Biochemist: A tryptophan stands out on this site, in a helix between a leucine and an arginine. The target is an excisionase-family DNA binding protein from Bacillota, and the binder is an antibody Fv.

Target: MEDLRIKANVPLWRKYSLSIQEAAEYYGIGEKRIRQIISENRSADFVLEVGTHTRIKRELFERYLDNSSVV

Starting design: VH: EVQLVESGAEVKKPGSSVKVSCMASGGTLSNYIISWVRQAPGQGLEWMGGIYPSDGYTNYAQKFQGRVTITADASTSTVYMELSSLRSEDTAVYYCARARFYYYSYLKGNYFDVWGQGTTVTVSS VL: QSALTQPASLSGSPGQSITISCSGSSSSIFKRRYASWYQQHPGKAPKLIIYDDSKRASGVSDRLSGSKSGTTASLTISGLQAEDEADYYCSSLLYFPKSVFGGGTKLTVL

The predicted pose of the binder on its target:
Amino acid sequence: MEDLRIKANVPLWRKYSLSIQEAAEYYGIGEKRIRQIISENRSADFVLEVGTHTRIKRELFERYLDNSSVV
Amino acid sequence: EVQLVESGAEVKKPGSSVKVSCMASGGTLSNYIISWVRQAPGQGLEWMGGIYPSDGYTNYAQKFQGRVTITADASTSTVYMELSSLRSEDTAVYYCARARFYYYSYLKGNYFDVWGQGTTVTVSS
Amino acid sequence: QSALTQPASLSGSPGQSITISCSGSSSSIFKRRYASWYQQHPGKAPKLIIYDDSKRASGVSDRLSGSKSGTTASLTISGLQAEDEADYYCSSLLYFPKSVFGGGTKLTVL
């Protein structure tokens, strides 16, 4: 009961891609700031467009953040 | 009471590899993150990488990506760290550390509640 | 260029109180993450002293306290004693399971 109630989701560290809200929680970066990063990097490999929704490819965004001095 | 016991000191030549073990005594490594943290002489603590043994997930600091491999053996409650292509600047004390976290709020963070005694690795020609 | 910044050294006299700061960089890691603190005596492994911003680890004196405000975590040691002379590190989660340490603070008790 508790397991079904709390989270039936795949843990975020196992997901291929994250929604903007999931990415904000996972990386500790505000949603507004993530959308800004996407707008500044529209063609970047970590940006995934699914219909009208934008998602973040988890491992690729980790690399982006690891190579960044400031976010 | 859990203790982390690391393998003994190593002296290595440049270009070789080292594999350090970290065995839990008096408890299990399941449901904890096991990290490797090194400290060069006179320097601070540097996180190298970690493993979540329950599902085998690993992540490594960019500096060590491609040179470090962390593995776990649940049957012996042991985690291993292998660092390849050793250089003189890899001379350091290597600690394993167990991180506790709350599974359903893991993004709030974790903390290293148990540390190994440290393994000195000396890389010299 | 650490994500967590600590003063390199601090000193205090026996009986005084001292506070060690740990500041997060932009995007303020401490806004979303707990801080933890570690004490390391020369030649010894680090030891957890504070977790979840302000909770003391088992066996740690109530002279040691942790707090966090905004982008800064703080460790306060009251009634300084010679045994408090050590290196102190703050730490936090960047993203699971990756952690970062501050550069460390050498505390001297004069």
């Amino acid at each position: 009961m508790e397991d079904l109630r709390i989270k039936a989701n795949v843990p975020l560290w196992r997901k291929y891609s994250l929604s903007i809200q999931e990415a904000a929680e996972y990386y500790g970066i505000g949603e507004k700031r993530i959308r800004q990063i996407i707008s500044e990097n529209r063609s970047a490999d970590f940006v995934l467009e699914v219909g009208t929704h934008t998602r973040i490819k988890r491992e690729l965004f980790e690399r982006y953040l690891d190579n960044s001095s400031v976010v | 009471e859990v203790q982390l016991v690391e393998s003994g000191a190593e002296v290595k030549k440049p270009g070789s590899s080292v594999k350090v073990s970290c065995m839990a005594s008096g408890g299990t490594l399941s449901n904890y993150i096991i990290s490797w943290v090194r400290q060069a002489p006179g320097q601070g603590l540097e996180w190298m990488g970690g493993i979540y043994p329950s599902d085998g997930y690993t992540n490594y600091a960019q500096k060590f990506q491609g040179r470090v491999t962390i593995t776990a053996d649940a049957s012996t409650s042991t985690v291993y760290m292998e660092l390849s292509s050793l250089r003189s600047e890899d001379t350091a004390v290597y600690y394993c550390a167990r991180a506790r976290f709350y599974y359903y709020s893991y993004l709030k963070g974790n903390y290293f509640d148990v540390w190994g005694q440290g393994t000195t690795v000396t890389v010299s020609s | 260029q650490s994500a967590l910044t600590q003063p390199a050294s601090l000193s205090g006299s026996p009986g005084q109180s001292i506070t060690i700061s740990c500041s997060g960089s932009s995007s303020s890691i401490f806004k979303r993450r707990y801080a933890s603190w570690y004490q390391q005596h020369p030649g010894k492994a680090p030891k957890l002293i504070i977790y979840d911003d302000s909770k003391r680890a088992s066996g740690v004196s109530d002279r040691l306290s942790g707090s966090k405000s905004g982008t800064t975590a703080s460790l306060t040691i009251s009634g300084l004693q010679a045994e408090d002379e050590a290196d102190y590190y703050c730490s936090s989660l960047l993203y699971f399971p990756k952690s970062v340490f501050g550069g460390g603070t050498k505390l001297t008790v004069l």

Structural biologist: That is W13. Every structure and binding effect here is computed, with no experimental measurement behind it. Numbering is sequential along each chain; binder residues are marked heavy or light, and the rest are the target's. At first, heavy CDR2 and CDR3 gather around W13, while light CDR3 meets Y26, Y27, E62 and D66.

Biochemist: With that design as the template, what does Y to K at position 95 in light CDR3 do?

Structural biologist: Predicted affinity falls. The tyrosine packs against Y26, Y27 and E62 and hydrogen-bonds to D66, whereas the lysine variant has no reliable pose. A positive charge near these acids seems a poor substitute for a hydroxyl-bearing ring.

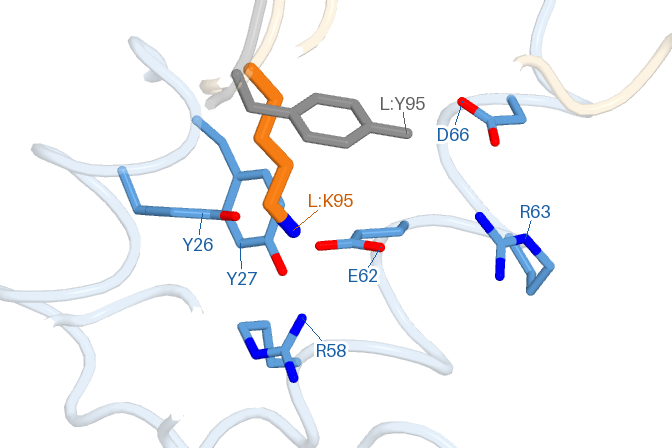
Y to K at light position 95, overlaid on the template's pose near Y26, Y27, E62 and D66, with the old side chain gray, the new orange and target residues blue. Throughout, dashed lines are the polar contacts of just the one model drawn; some don't hold up in repeat predictions, and the text doesn't count them.

Biochemist: And K to G at position 98 in that loop?

Structural biologist: It is predicted to bind much more weakly. The lysine forms a salt bridge with D66; glycine cannot, and the placement becomes uncertain. That charge pair probably helps anchor the loop.

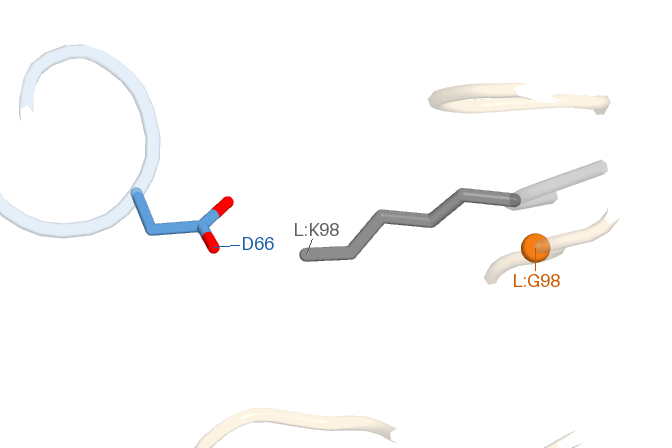
K to G at light position 98, with D66.

Biochemist: What about G to P at position 56 in heavy CDR2?

Structural biologist: Predicted affinity rises, and this becomes the template. Neither residue steadily touches the target, but heavy D55 and heavy F101 now pack on W13, while heavy Y104 leaves I6. Proline may stiffen the loop in a useful shape.

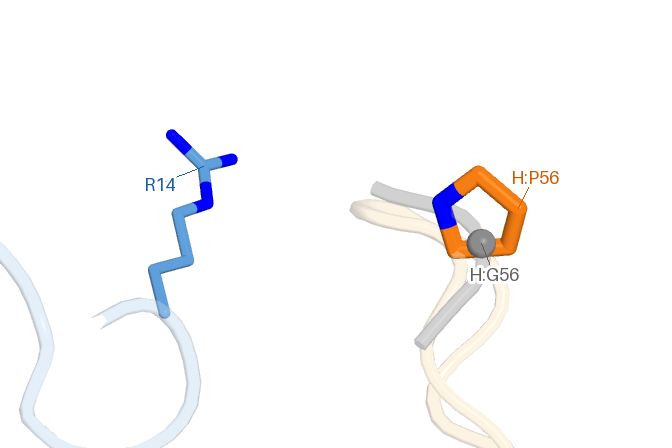
G to P at heavy position 56, with R14.

Biochemist: Y to A at position 111 in heavy CDR3?

Structural biologist: This variant is predicted to bind more tightly, so the swap carries forward. The position has no lasting target contact either way, but the pose moves. Heavy Y103 gains packing on W13 and heavy Y106 on L12 and E25. Heavy L107 loses its packing on E25 and Y26, and light R33 its bond to Y26. Removing bulk may let the loop resettle.

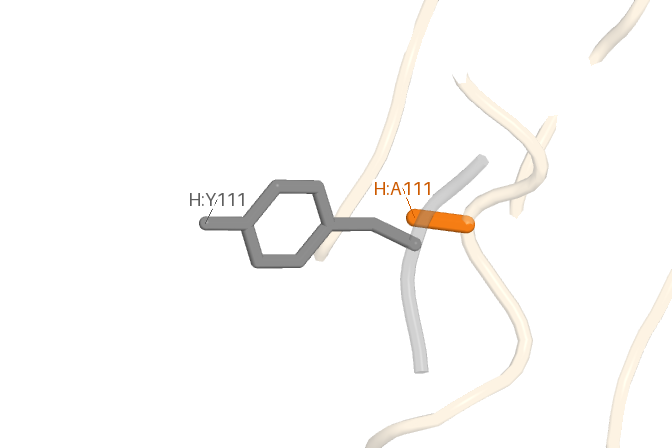
Y to A at heavy position 111, with no target residue close enough to draw.

Biochemist: How does L to S at position 107 in heavy CDR3 fare?

Structural biologist: Predicted affinity falls. Leucine only grazes Y26, Y27 and G28, and serine brushes those plus E25. New contacts even appear elsewhere, with R14 and I29, so the contacts don't explain the decline.

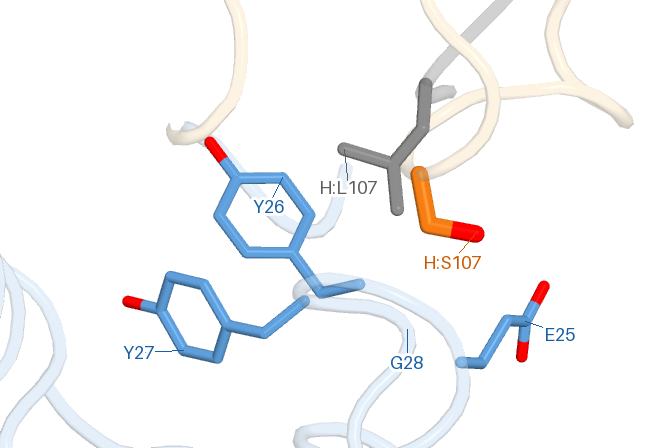
L to S at heavy position 107, with E25, Y26, Y27 and G28.

Biochemist: L to G at position 94 in light CDR3?

Structural biologist: A large fall in predicted affinity. Leucine packs on V71, while glycine merely skims Y26 and Y27. The binder repositions, making some new contacts but losing heavy-chain ones with L12, W13 and R58. The hydrophobic side chain probably helps seat the Fv.

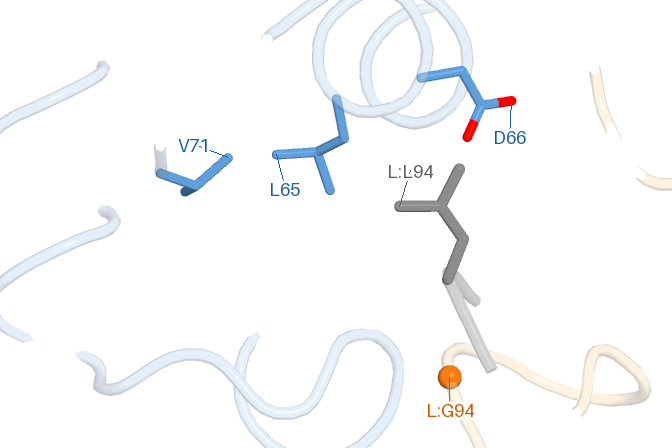
L to G at light position 94, with L65, D66 and V71.

Biochemist: What happens with F to I at position 101 in heavy CDR3?

Structural biologist: Predicted affinity rises, giving a new template. Phenylalanine packs on W13 and isoleucine holds no regular contact; heavy Y103 also leaves W13, and heavy Y57 loses its bond to R58. However, heavy Y106 hydrogen-bonds to the L12 backbone, and light S26 and light S28 to the target's R33. Those gains may outweigh the losses.

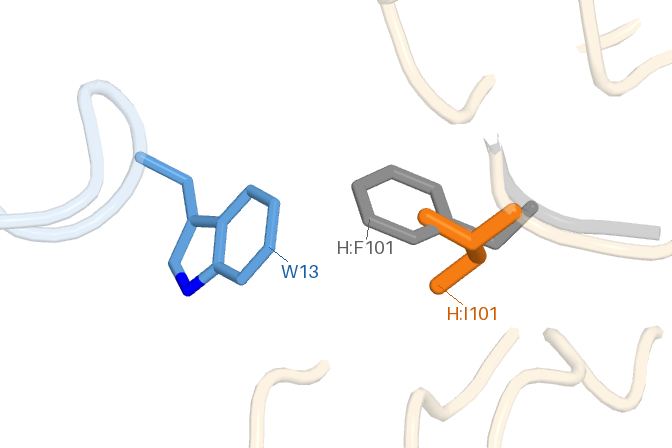
F to I at heavy position 101, with W13.

Biochemist: Next door, Y to N at heavy position 102?

Structural biologist: The variant is predicted to bind far more weakly. Neither side chain engages the target steadily, yet light A3, light L4 and light S25 lose contacts with the target's tail at S69 and V71. The effect looks indirect, perhaps through loop support.

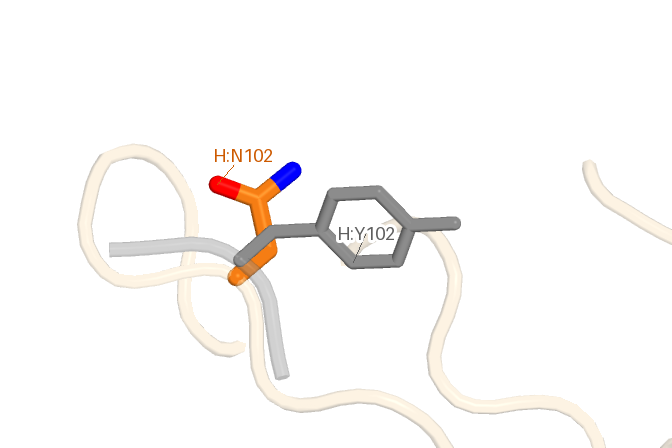
Y to N at heavy position 102, with no target residue in drawing range.

Biochemist: R to G at position 32 in light CDR1?

Structural biologist: Predicted affinity falls sharply. Arginine packs against G28, glycine has no stable contact, and the same tail contacts disappear. The long side chain may brace this loop against the target.

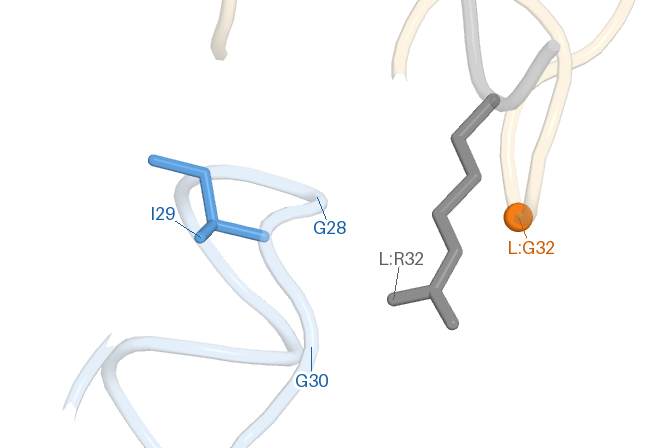
R to G at light position 32, with G28, I29 and G30.

Biochemist: And L to S at heavy position 107 on the present template?

Structural biologist: Here the fall in predicted affinity is large. Leucine now packs on Y27, whereas serine only brushes E25, Y26 and G28. Heavy Y106 loses its L12 bond, and the tail contacts rearrange. On both templates, a small polar group seems less suitable beside these tyrosines.

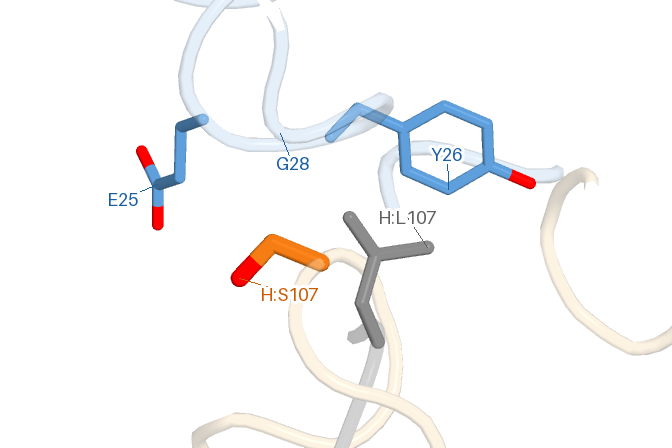
L to S at heavy position 107, the old binder overlaid on the new pose, with E25, Y26 and G28.

Biochemist: S to Y at position 99 in light CDR3?

Structural biologist: Predicted affinity drops steeply. Neither residue keeps a target contact, but the pose changes: heavy Y106 loses packing on L12 and Y26, though heavy L107 gains it on E25 and Y26. The ring may crowd neighbouring loops.

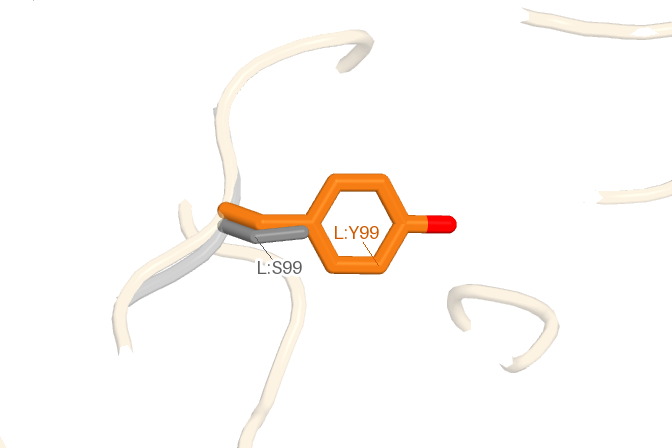
S to Y at light position 99, the old binder overlaid on the new pose, with no target residue near enough to show.

Biochemist: How about D to M at position 55 in heavy CDR2?

Structural biologist: It is predicted to bind much more weakly. Aspartate packs against W13, hydrogen-bonds to it and forms a salt bridge with R14. With methionine, no dependable pose emerges, plausibly because it cannot replace those polar interactions.

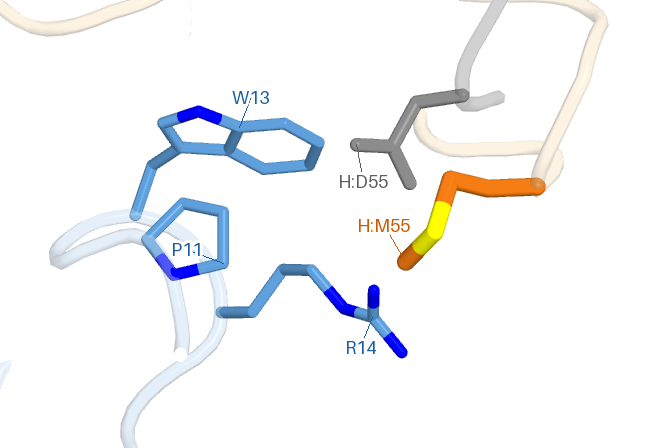
D to M at heavy position 55, with P11, W13 and R14.

Biochemist: Y to F at position 95 in light CDR3?

Structural biologist: Predicted affinity falls a long way. Phenylalanine keeps the packing on Y27, E62, L65 and D66, but the hydrogen bonds to R63 and D66 go. Alongside the lysine variant, this suggests that ring and hydroxyl are needed together.

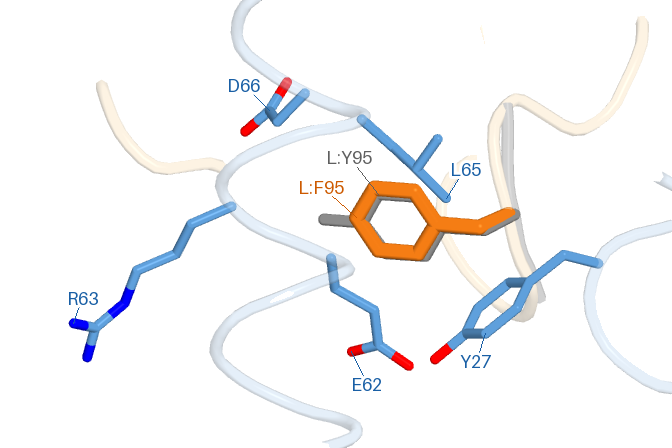
Y to F at light position 95, with Y27, E62, R63, L65 and D66.

Biochemist: Y to S at position 57 in heavy CDR2?

Structural biologist: Much weaker binding is predicted. Tyrosine lies against W13, and with serine the complex cannot be placed with confidence. Serine is probably too small to cover the indole.

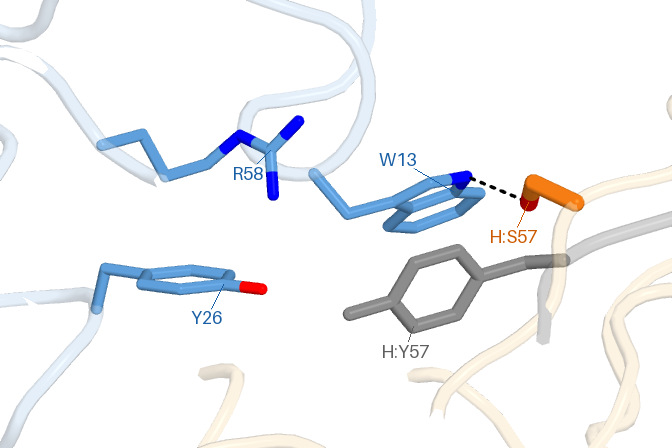
Y to S at heavy position 57, with W13, Y26 and R58.

Biochemist: What does R to L at position 32 in light CDR1 give?

Structural biologist: A steep fall in predicted affinity. Leucine does not maintain arginine's packing on G28. The binder shifts, losing light-chain contacts with V71 and the target's R33. Since glycine also falls short, arginine's reach or charge may matter.

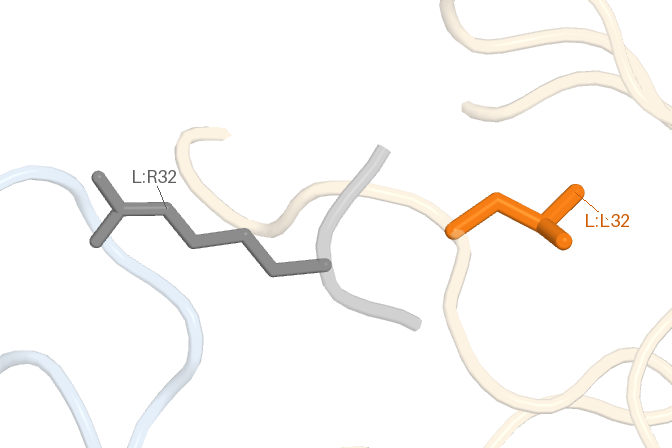
R to L at light position 32, the old binder overlaid on the new pose, with no target residue close enough to draw.

Biochemist: F to I at position 96 in light CDR3?

Structural biologist: This is predicted to bind far more weakly. Phenylalanine spans W13 and Y26; isoleucine reaches only W13. The pose moves and tail contacts are lost, despite extra heavy-chain packing on W13. A flat ring seems better at bridging these aromatics.

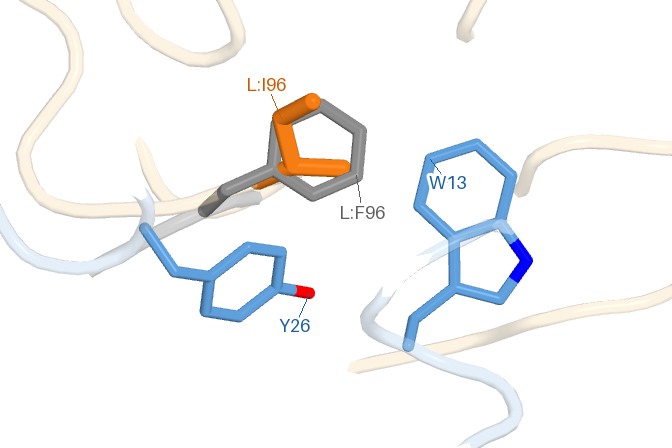
F to I at light position 96, with W13 and Y26.

Biochemist: Which design is best overall?

Structural biologist: The template carrying heavy P56, heavy A111 and heavy I101. It is predicted to bind far more tightly than the start, with a confidently modelled interface, though none of these residues steadily touches the target.

Final design: VH: EVQLVESGAEVKKPGSSVKVSCMASGGTLSNYIISWVRQAPGQGLEWMGGIYPSDPYTNYAQKFQGRVTITADASTSTVYMELSSLRSEDTAVYYCARARIYYYSYLKGNAFDVWGQGTTVTVSS VL: QSALTQPASLSGSPGQSITISCSGSSSSIFKRRYASWYQQHPGKAPKLIIYDDSKRASGVSDRLSGSKSGTTASLTISGLQAEDEADYYCSSLLYFPKSVFGGGTKLTVL

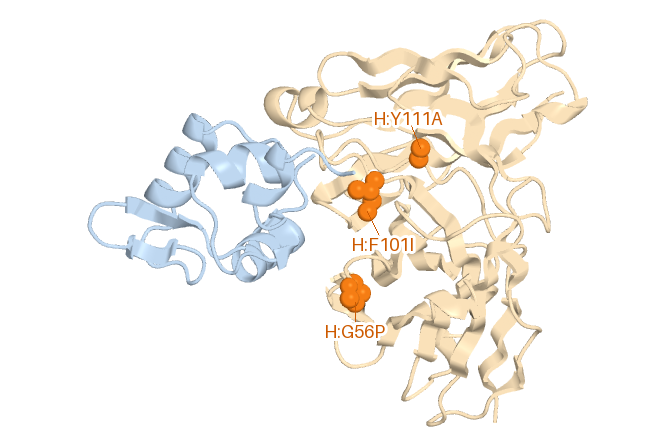
The final complex, target pale blue and binder pale orange, with side chains that differ from the start as orange spheres.

Biochemist: So what does this target want?

Structural biologist: The predictions favor aromatics around W13: heavy Y57, light F96 bridging to Y26, and the untested heavy Y52 and heavy Y106. They favor an acid at heavy 55 for R14, a lysine at light 98 for D66, and a tyrosine at light 95 bonding to R63 and D66. Leucines suit heavy 107 and light 94, and arginine suits light 32, while light CDR1 and the nearby framework hold the tail around V71. Avoid trimming these side chains or removing their polar groups, and avoid asparagine at heavy 102 or tyrosine at light 99. The modelled gains come from loop positions that appear to help the contacting residues settle.